Editing a minibinder against a bacterial cupin domain

The starting design is a helical minibinder of 93 residues that lays its fourth helix across the strands and loops of a bacterial cupin domain protein. The structures and outcomes described here are all computed predictions, with nothing measured at the bench.

Target: MSIPHAAAGVAANLQSPDELLPEAETFVLVKNESFEAIRMAVRKDCEVCHNHHVPGPITIQCLKGCVALTAYGETHSLKSNQWTFLPGGVPHTINGVEDSLVLLTIIFREGKGARHDNVGY

Starting binder: LNVENANEKDIIKLLDEYVKTDDEEVQKLILEIYRKATKKREKIRKAAEKRFEKLQKKYAEDDEKAAKIIRAHAVLFNAIQNAAYKEAEELNQ

Predicted complex (target, then binder):
Amino acid sequence: MSIPHAAAGVAANLQSPDELLPEAETFVLVKNESFEAIRMAVRKDCEVCHNHHVPGPITIQCLKGCVALTAYGETHSLKSNQWTFLPGGVPHTINGVEDSLVLLTIIFREGKGARHDNVGY
Amino acid sequence: LNVENANEKDIIKLLDEYVKTDDEEVQKLILEIYRKATKKREKIRKAAEKRFEKLQKKYAEDDEKAAKIIRAHAVLFNAIQNAAYKEAEELNQ
Repeated sequence: MSIPHAAAGVAANLQSPDELLPEAETFVLVKNESFEAIRMAVRKDCEVCHNHHVPGPITIQCLKGCVALTAYGETHSLKSNQWTFLPGGVPHTINGVEDSLVLLTIIFREGKGARHDNVGY
Repeated sequence: LNVENANEKDIIKLLDEYVKTDDEEVQKLILEIYRKATKKREKIRKAAEKRFEKLQKKYAEDDEKAAKIIRAHAVLFNAIQNAAYKEAEELNQ
């Protein structure tokens, strides 16, 4: 992965115009002391985050395609332009219903994140 | 570098290093190895899932390491799925 982190206050593309979904890669948009944002690729039929949980809350946005999100014992589709969130500690699984792009934002509990990132400071 | 031929044990050992290291260049190198999944992908998938279960429990209260585990899981399992699709394409020749 050679994509640099997003700079603070500068617009970042979540999908390149020439990006083909089967070839899409997962990369970190930003990581700092407060949160981490990941543009995640999910191939069709690929299961990522198998019953995973993180201590802080997360948000999940489907940017393109469709994923199946399993949480609270229920599975629901998350289609392009749909968004949801989970409180900290909630186990979740993400499956690619089709080749998809997801924006995953992980909120760190106060004082638990990385000391620095590569954005503007 | 024959990262495409890395065996399952080598791939699994890299999960531990990825989670423990603070060196971003080492982290990048490990993720690049994951992107080039090996021909032994089913054995890697089974062993990796067991290891991820252990790592998730071990670092359940470590916010940064839990995020690293999400990234590593996504990169590795997408690479395994890509290798499966590539093999299916080759068998149609």

In the middle of helix 4, the binder's Ala66, Ile70 and Ala74 cover a nonpolar patch formed by target Met40, Val48, Val54 and Leu104. At one end, binder Asp63 pairs with target Arg109. Toward the other, binder Asn78, Gln81, Asn82 and Tyr85 gather around target Arg43. Each round edits the best binder so far, called the parent, and is judged against it.

Round 1 changes Gln27 to Leu, Asn82 to Glu and Tyr85 to Glu, for a predicted gain. Tyr85's hydrogen bonds to target Lys44 and Asp45 give way to a salt bridge from Glu85 to target Arg43. Glu82 rests against that arginine without asparagine's hydrogen bond, while position 27, in helix 2, stays off the target. Elsewhere, binder Asp22 pairs with target Lys31, and binder Arg35 loses its salt bridge to target Glu25. No single edit can take the credit, and all three carry forward.

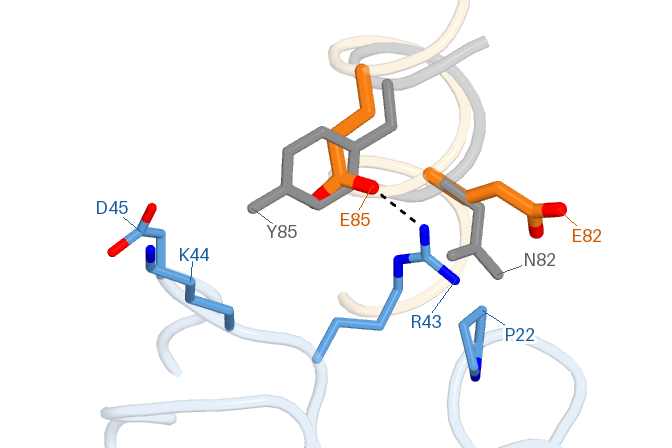
Tyr85 to Glu and Asn82 to Glu, with old side chains gray, new ones orange, and target Pro22, Arg43, Lys44 and Asp45 blue. In every panel, a dashed line is a polar contact in that particular model; the text follows the consensus of the predictions, so the two can differ.

Round 2, Leu31 to Gln in helix 2, leaves predicted binding about the same. Leucine had no steady partner, whereas glutamine hydrogen-bonds to target Glu25, and binder Arg35 regains its salt bridge there. Despite those contacts, the parent stays.

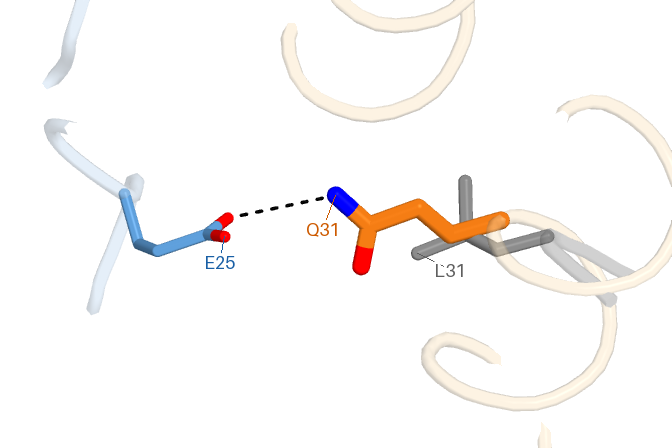
Leu31 to Gln beside target Glu25.

Round 3 returns Glu85 to Tyr, with no clear predicted effect. The salt bridge to target Arg43 is traded for packing on it and hydrogen bonds to target Asp45 and the Lys44 backbone. The two arrangements seem comparable, and Glu85 remains.

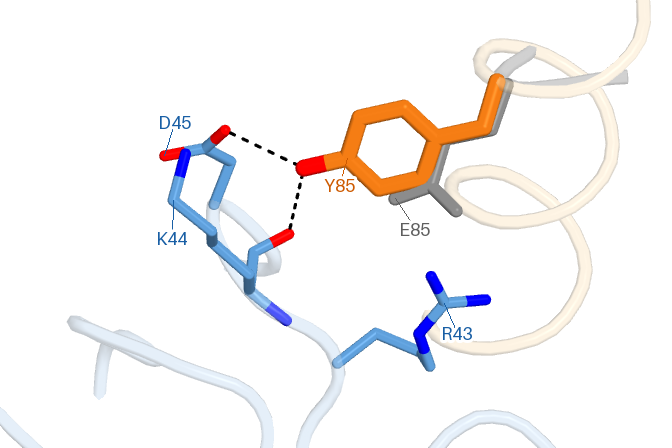
Glu85 to Tyr with target Arg43, Lys44 and Asp45.

In round 4, Glu82 to Ala is expected neither to help nor to hurt. Alanine still touches target Arg43, suggesting that a charge is optional here. The parent is retained.

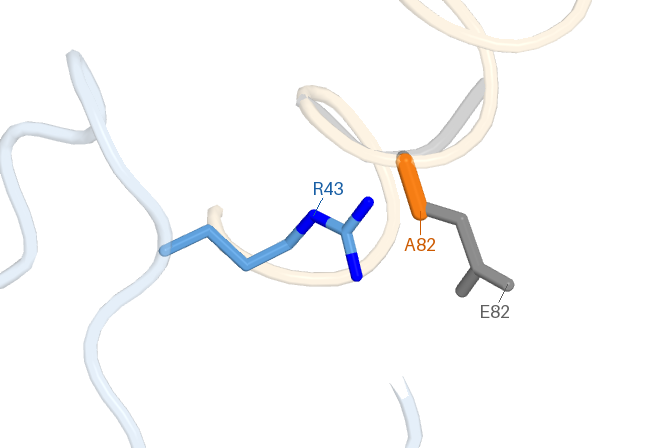
Glu82 to Ala next to target Arg43.

Round 5 swaps Asp23 to Trp, and the prediction hardly moves. Neither residue engages the target steadily from this loop. Binder Glu64 loses its salt bridge to target Lys31 at no evident cost, and the edit is set aside.

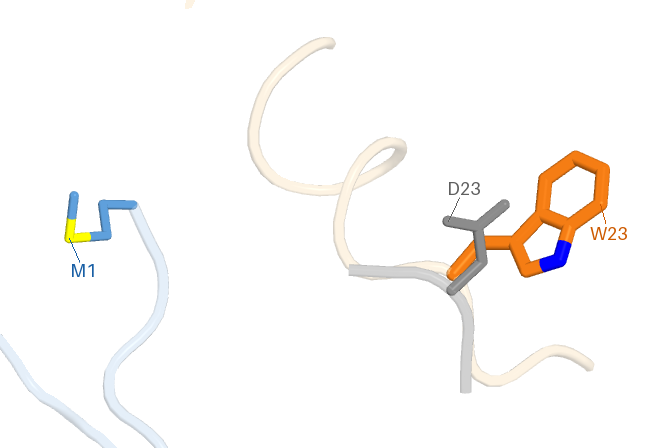
Asp23 to Trp with target Met1.

Round 6 combines Asp22 to Ile, Glu61 to Asp and Glu82 to Asp, giving a poorer predicted binder that is dropped. Asp61 preserves its loop's bonds to target Arg109, and Asp82 forms a salt bridge with target Arg43, but Ile22 cannot pair with target Lys31. That lost pairing is the most visible cost, though it need not be the cause.

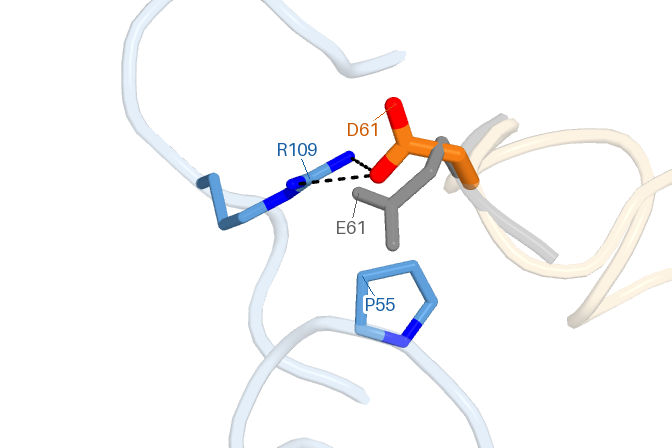
Glu61 to Asp near target Pro55 and Arg109.

Round 7, Phe52 to Thr in helix 3, brings a large predicted loss. The phenylalanine had no steady target contact and threonine only grazes target His52, so the contacts explain little.

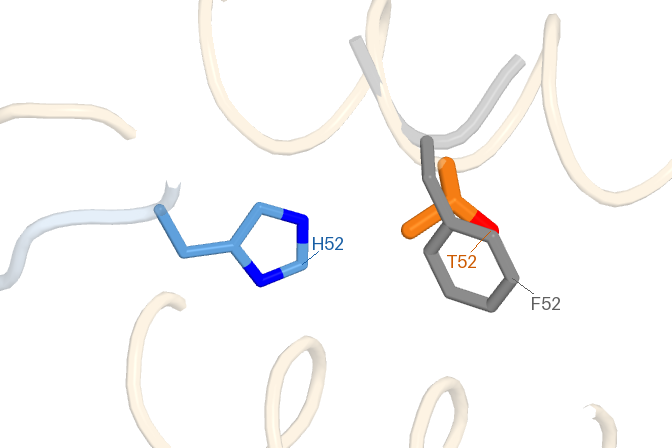
Phe52 to Thr beside target His52.

Round 8 tries Phe52 to Asn, which is predicted to bind far more weakly, with no reliable placement on the target. Since both smaller, polar replacements fare badly, the ring may support the binder's own helix packing. Phe52 stays.

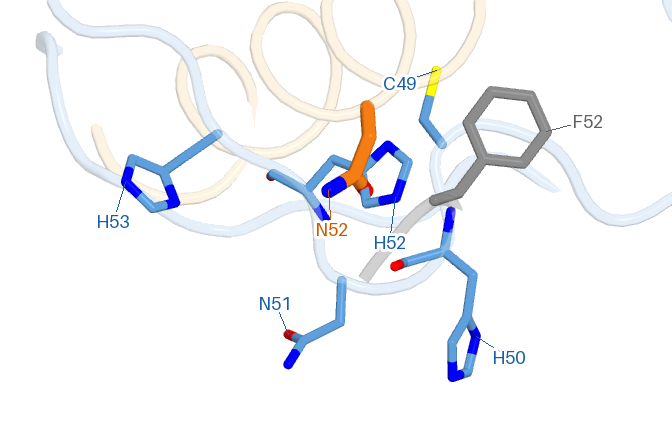
Phe52 to Asn, overlaid on the parent's pose, with target Cys49 through His53.

Round 9 changes Tyr34 to Gly in helix 2 and is expected to help. Neither residue contacts the target, but other positions adjust. Binder Arg35 pairs with target Glu25, binder Gln56 bonds to the backbone of target His53, and binder His73 meets target Cys49, while binder Ala67 eases off target Ile106. Glycine usually destabilizes a helix, but removing the bulky ring may let the binder settle differently. This becomes the parent.

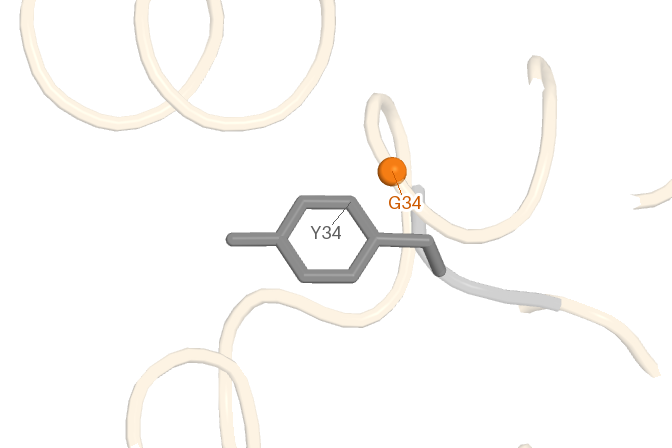
Tyr34 to Gly, with no target residue near enough to draw.

Round 10, Asp22 to Tyr, makes little predicted difference and is not kept. The salt bridge to target Lys31 disappears, so it looks dispensable in this parent, which cautions against blaming it alone for round 6.

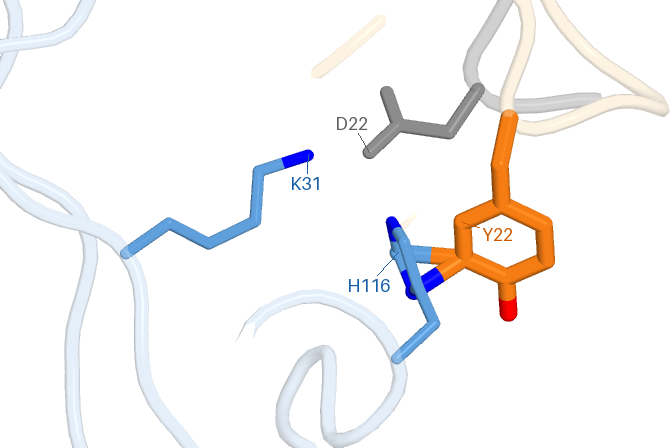
Asp22 to Tyr with target Lys31 and His116.

Round 11 makes Asp62 to Trp, Ile69 to Ser and Val75 to His, together predicted to diminish binding sharply. In the parent, these positions respectively brush target Pro55, lean on target His52 and sit against target Thr26. The variant has no dependable pose and is discarded. Crowding and lost nonpolar packing are both plausible causes.

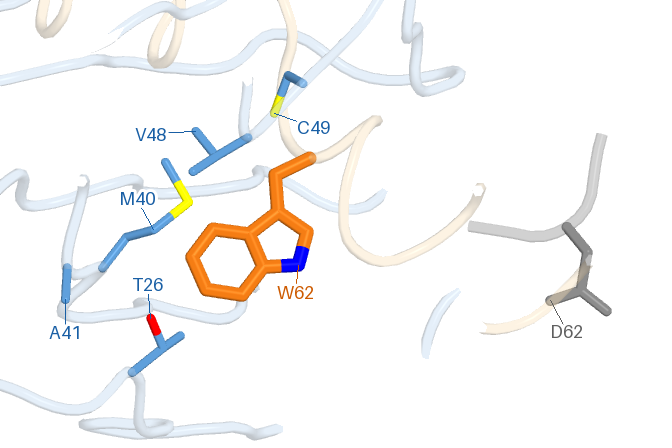
Asp62 to Trp, overlaid on the parent's pose, with target Thr26, Met40, Ala41, Val48 and Cys49 drawn.

In round 12, His73 to Tyr yields a predicted binder on a par with the parent, which stays. Tyrosine gives up a hydrogen bond to the backbone of target Val48 but spreads onto target His50 and His52. The wider packing may offset the lost bond.

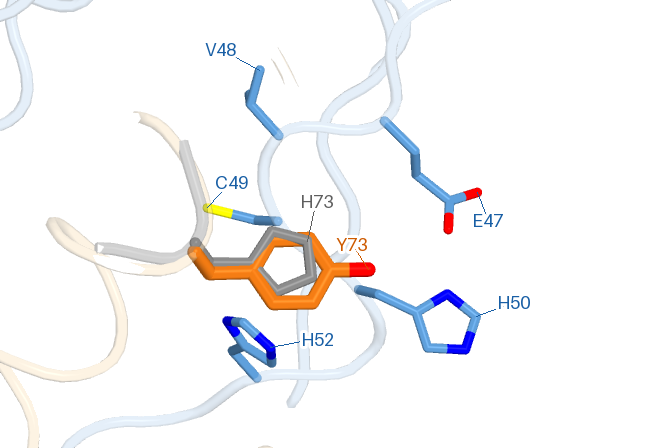
His73 to Tyr among target Glu47, Val48, Cys49, His50 and His52.

Round 13 revisits Leu31 to Gln, and this time the design is predicted to bind more tightly. Glutamine again hydrogen-bonds to target Glu25, and binder Glu49 now settles against target His50. The only sequence difference from round 2 is Gly34, so the value of this bond seems to depend on its surroundings. Gln31 joins the parent.

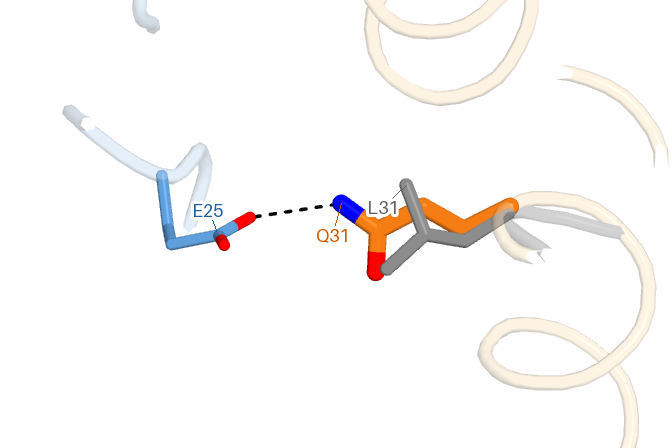
Leu31 to Gln with target Glu25.

Round 14 combines Asp63 to Leu, His73 to Tyr and Ala74 to Asp, at a steep predicted loss. No trustworthy pose emerges, and the edits are dropped. Leucine cannot reproduce Asp63's salt bridge and hydrogen bond to target Arg109, and Asp74 would push a charge against nonpolar target Met40 and Val48. Tyr73 was tolerated alone, so suspicion falls on the other two.

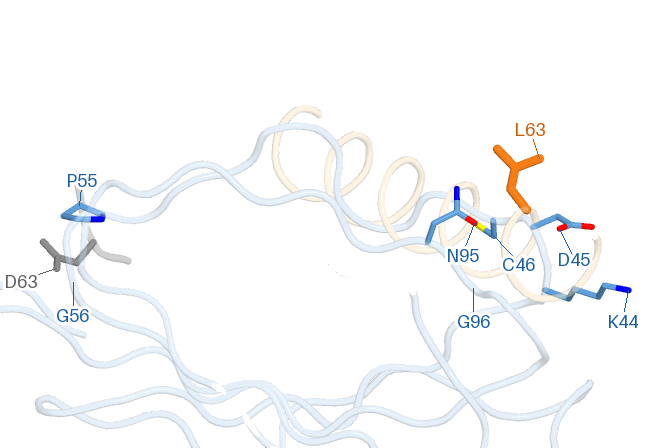
Asp63 to Leu, overlaid on the parent's pose, with target residues including Pro55 and Gly56.

Round 15 introduces Ala60 to Phe, Ala67 to Trp and Asn78 to Glu, a set expected to hurt badly. The pose is uncertain, leaving only the parent's contacts as clues. Ala60 skims target His53 and Pro55, and Ala67 lies close to target Ile38, Ile106 and Phe108, so large rings may not fit. Glutamate also lacks the hydrogen-bond donor that Asn78 can offer the target backbone around Ala41 and Arg43. None is kept.

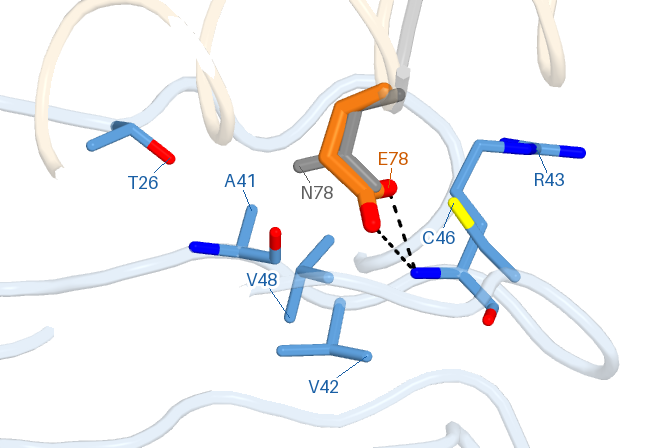
Asn78 to Glu with target Thr26, Ala41, Val42, Arg43, Cys46 and Val48.

Round 16 tests Glu49 to Lys, His73 to Tyr and Gln81 to Lys, and predicted binding holds level. From helix 3, Lys49 turns a like-charge encounter with target Glu47 into a salt bridge. Tyr73 again trades its hydrogen bond for packing, and Lys81 keeps touching target Arg43 and Cys46 while reaching target Asp45. The charges look better matched, yet the parent stands.

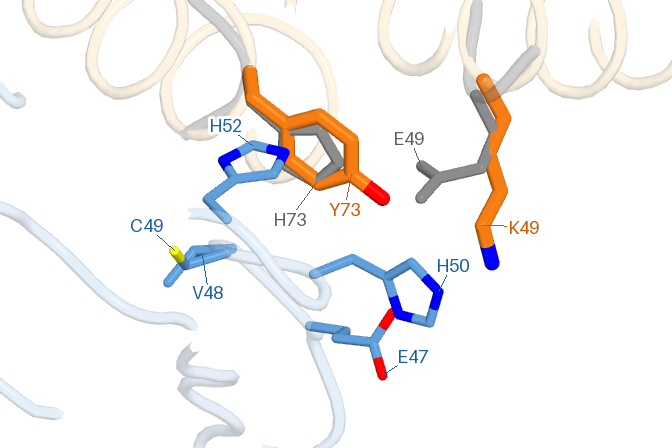
His73 to Tyr and Glu49 to Lys with target Glu47, Val48, Cys49, His50 and His52.

Round 17, Glu64 to Arg near the start of helix 4, is predicted to diminish binding. The side chain moves from target Ala114 to Phe108, and binder Asp63 loses touch with target Lys112. A positive charge may sit poorly near that lysine and disturb the neighboring aspartate. Glu64 remains.

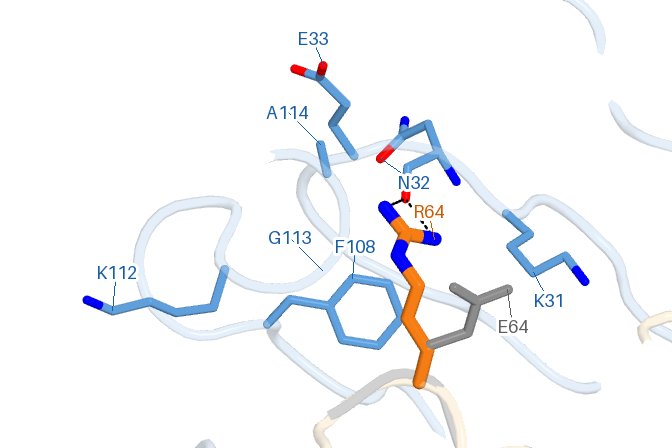
Glu64 to Arg with target residues including Lys31, Phe108, Lys112 and Ala114.

Round 18 changes Ile12 to Glu, His73 to Phe and Glu85 to Phe, making a poorer predicted binder. Both new rings lie against the target, but the hydrogen bond to target Val48 and the salt bridge to target Arg43 are gone. Tyrosine was tolerated at each site separately, so the cost may come from losing both bonds, from the missing hydroxyls, or from Glu12 unsettling helix 1 away from the interface. The parent is unchanged.

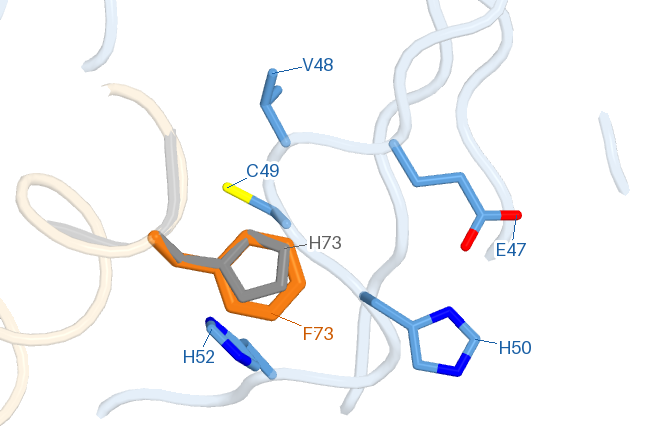
His73 to Phe among target Glu47, Val48, Cys49, His50 and His52.

Round 19 trims Gln81 to Ala, and the predicted loss is large. Alanine still touches target Cys46 but no longer reaches target Arg43. Lysine kept both contacts in round 16, which suggests that length matters here more than the amide. Gln81 stays.

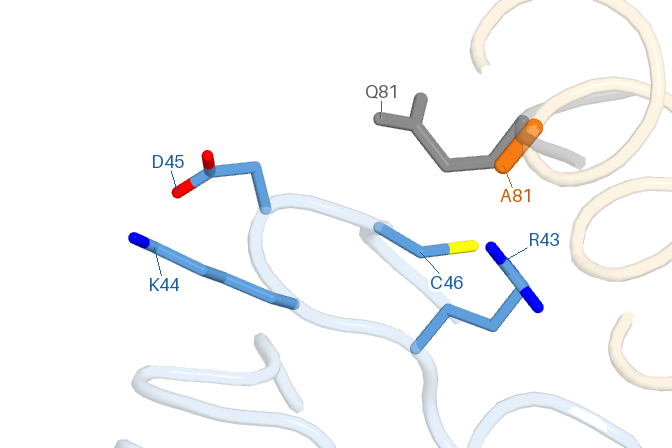
Gln81 to Ala beside target Arg43, Lys44, Asp45 and Cys46.

The best design overall comes from round 13 and is a far better predicted binder than the start. It carries Gln27 to Leu, Leu31 to Gln, Tyr34 to Gly, Asn82 to Glu and Tyr85 to Glu.

Final binder: LNVENANEKDIIKLLDEYVKTDDEEVLKLIQEIGRKATKKREKIRKAAEKRFEKLQKKYAEDDEKAAKIIRAHAVLFNAIQEAAEKEAEELNQ

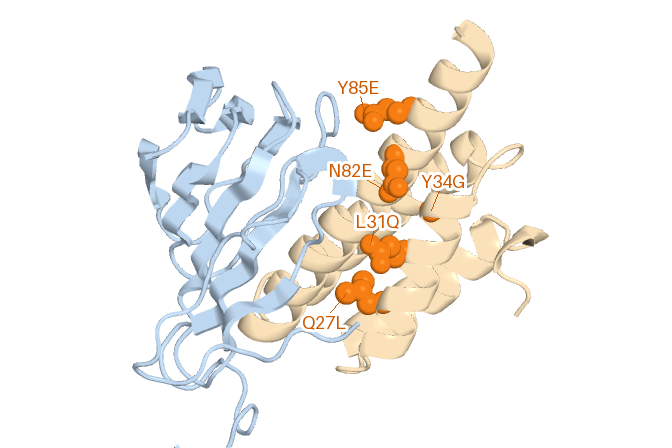
The final complex, with the target pale blue, the binder pale orange, and side chains that differ from the start as orange spheres.

Against this target, the predictions favor an interface carried by helix 4, with a compact nonpolar middle and polar ends. Binder Asp63 pairs with target Arg109, Ala67, Ala74 and Val75 face the target's strands, and Asn78 bonds to its backbone, although these positions were edited only in groups. Near target Arg43, the binder appears to need a long side chain at 81, while 82 accepts Glu or Ala and 85 accepts Glu or Tyr. Either His or Tyr suits position 73.

Outside that helix, the predictions favor Phe52, along with Gly34 and a Gln31 that reaches target Glu25. They argue against small polar residues at 52, arginine at 64 and alanine at 81, and, less certainly, against adding bulk or charge to the closely fitted middle of helix 4.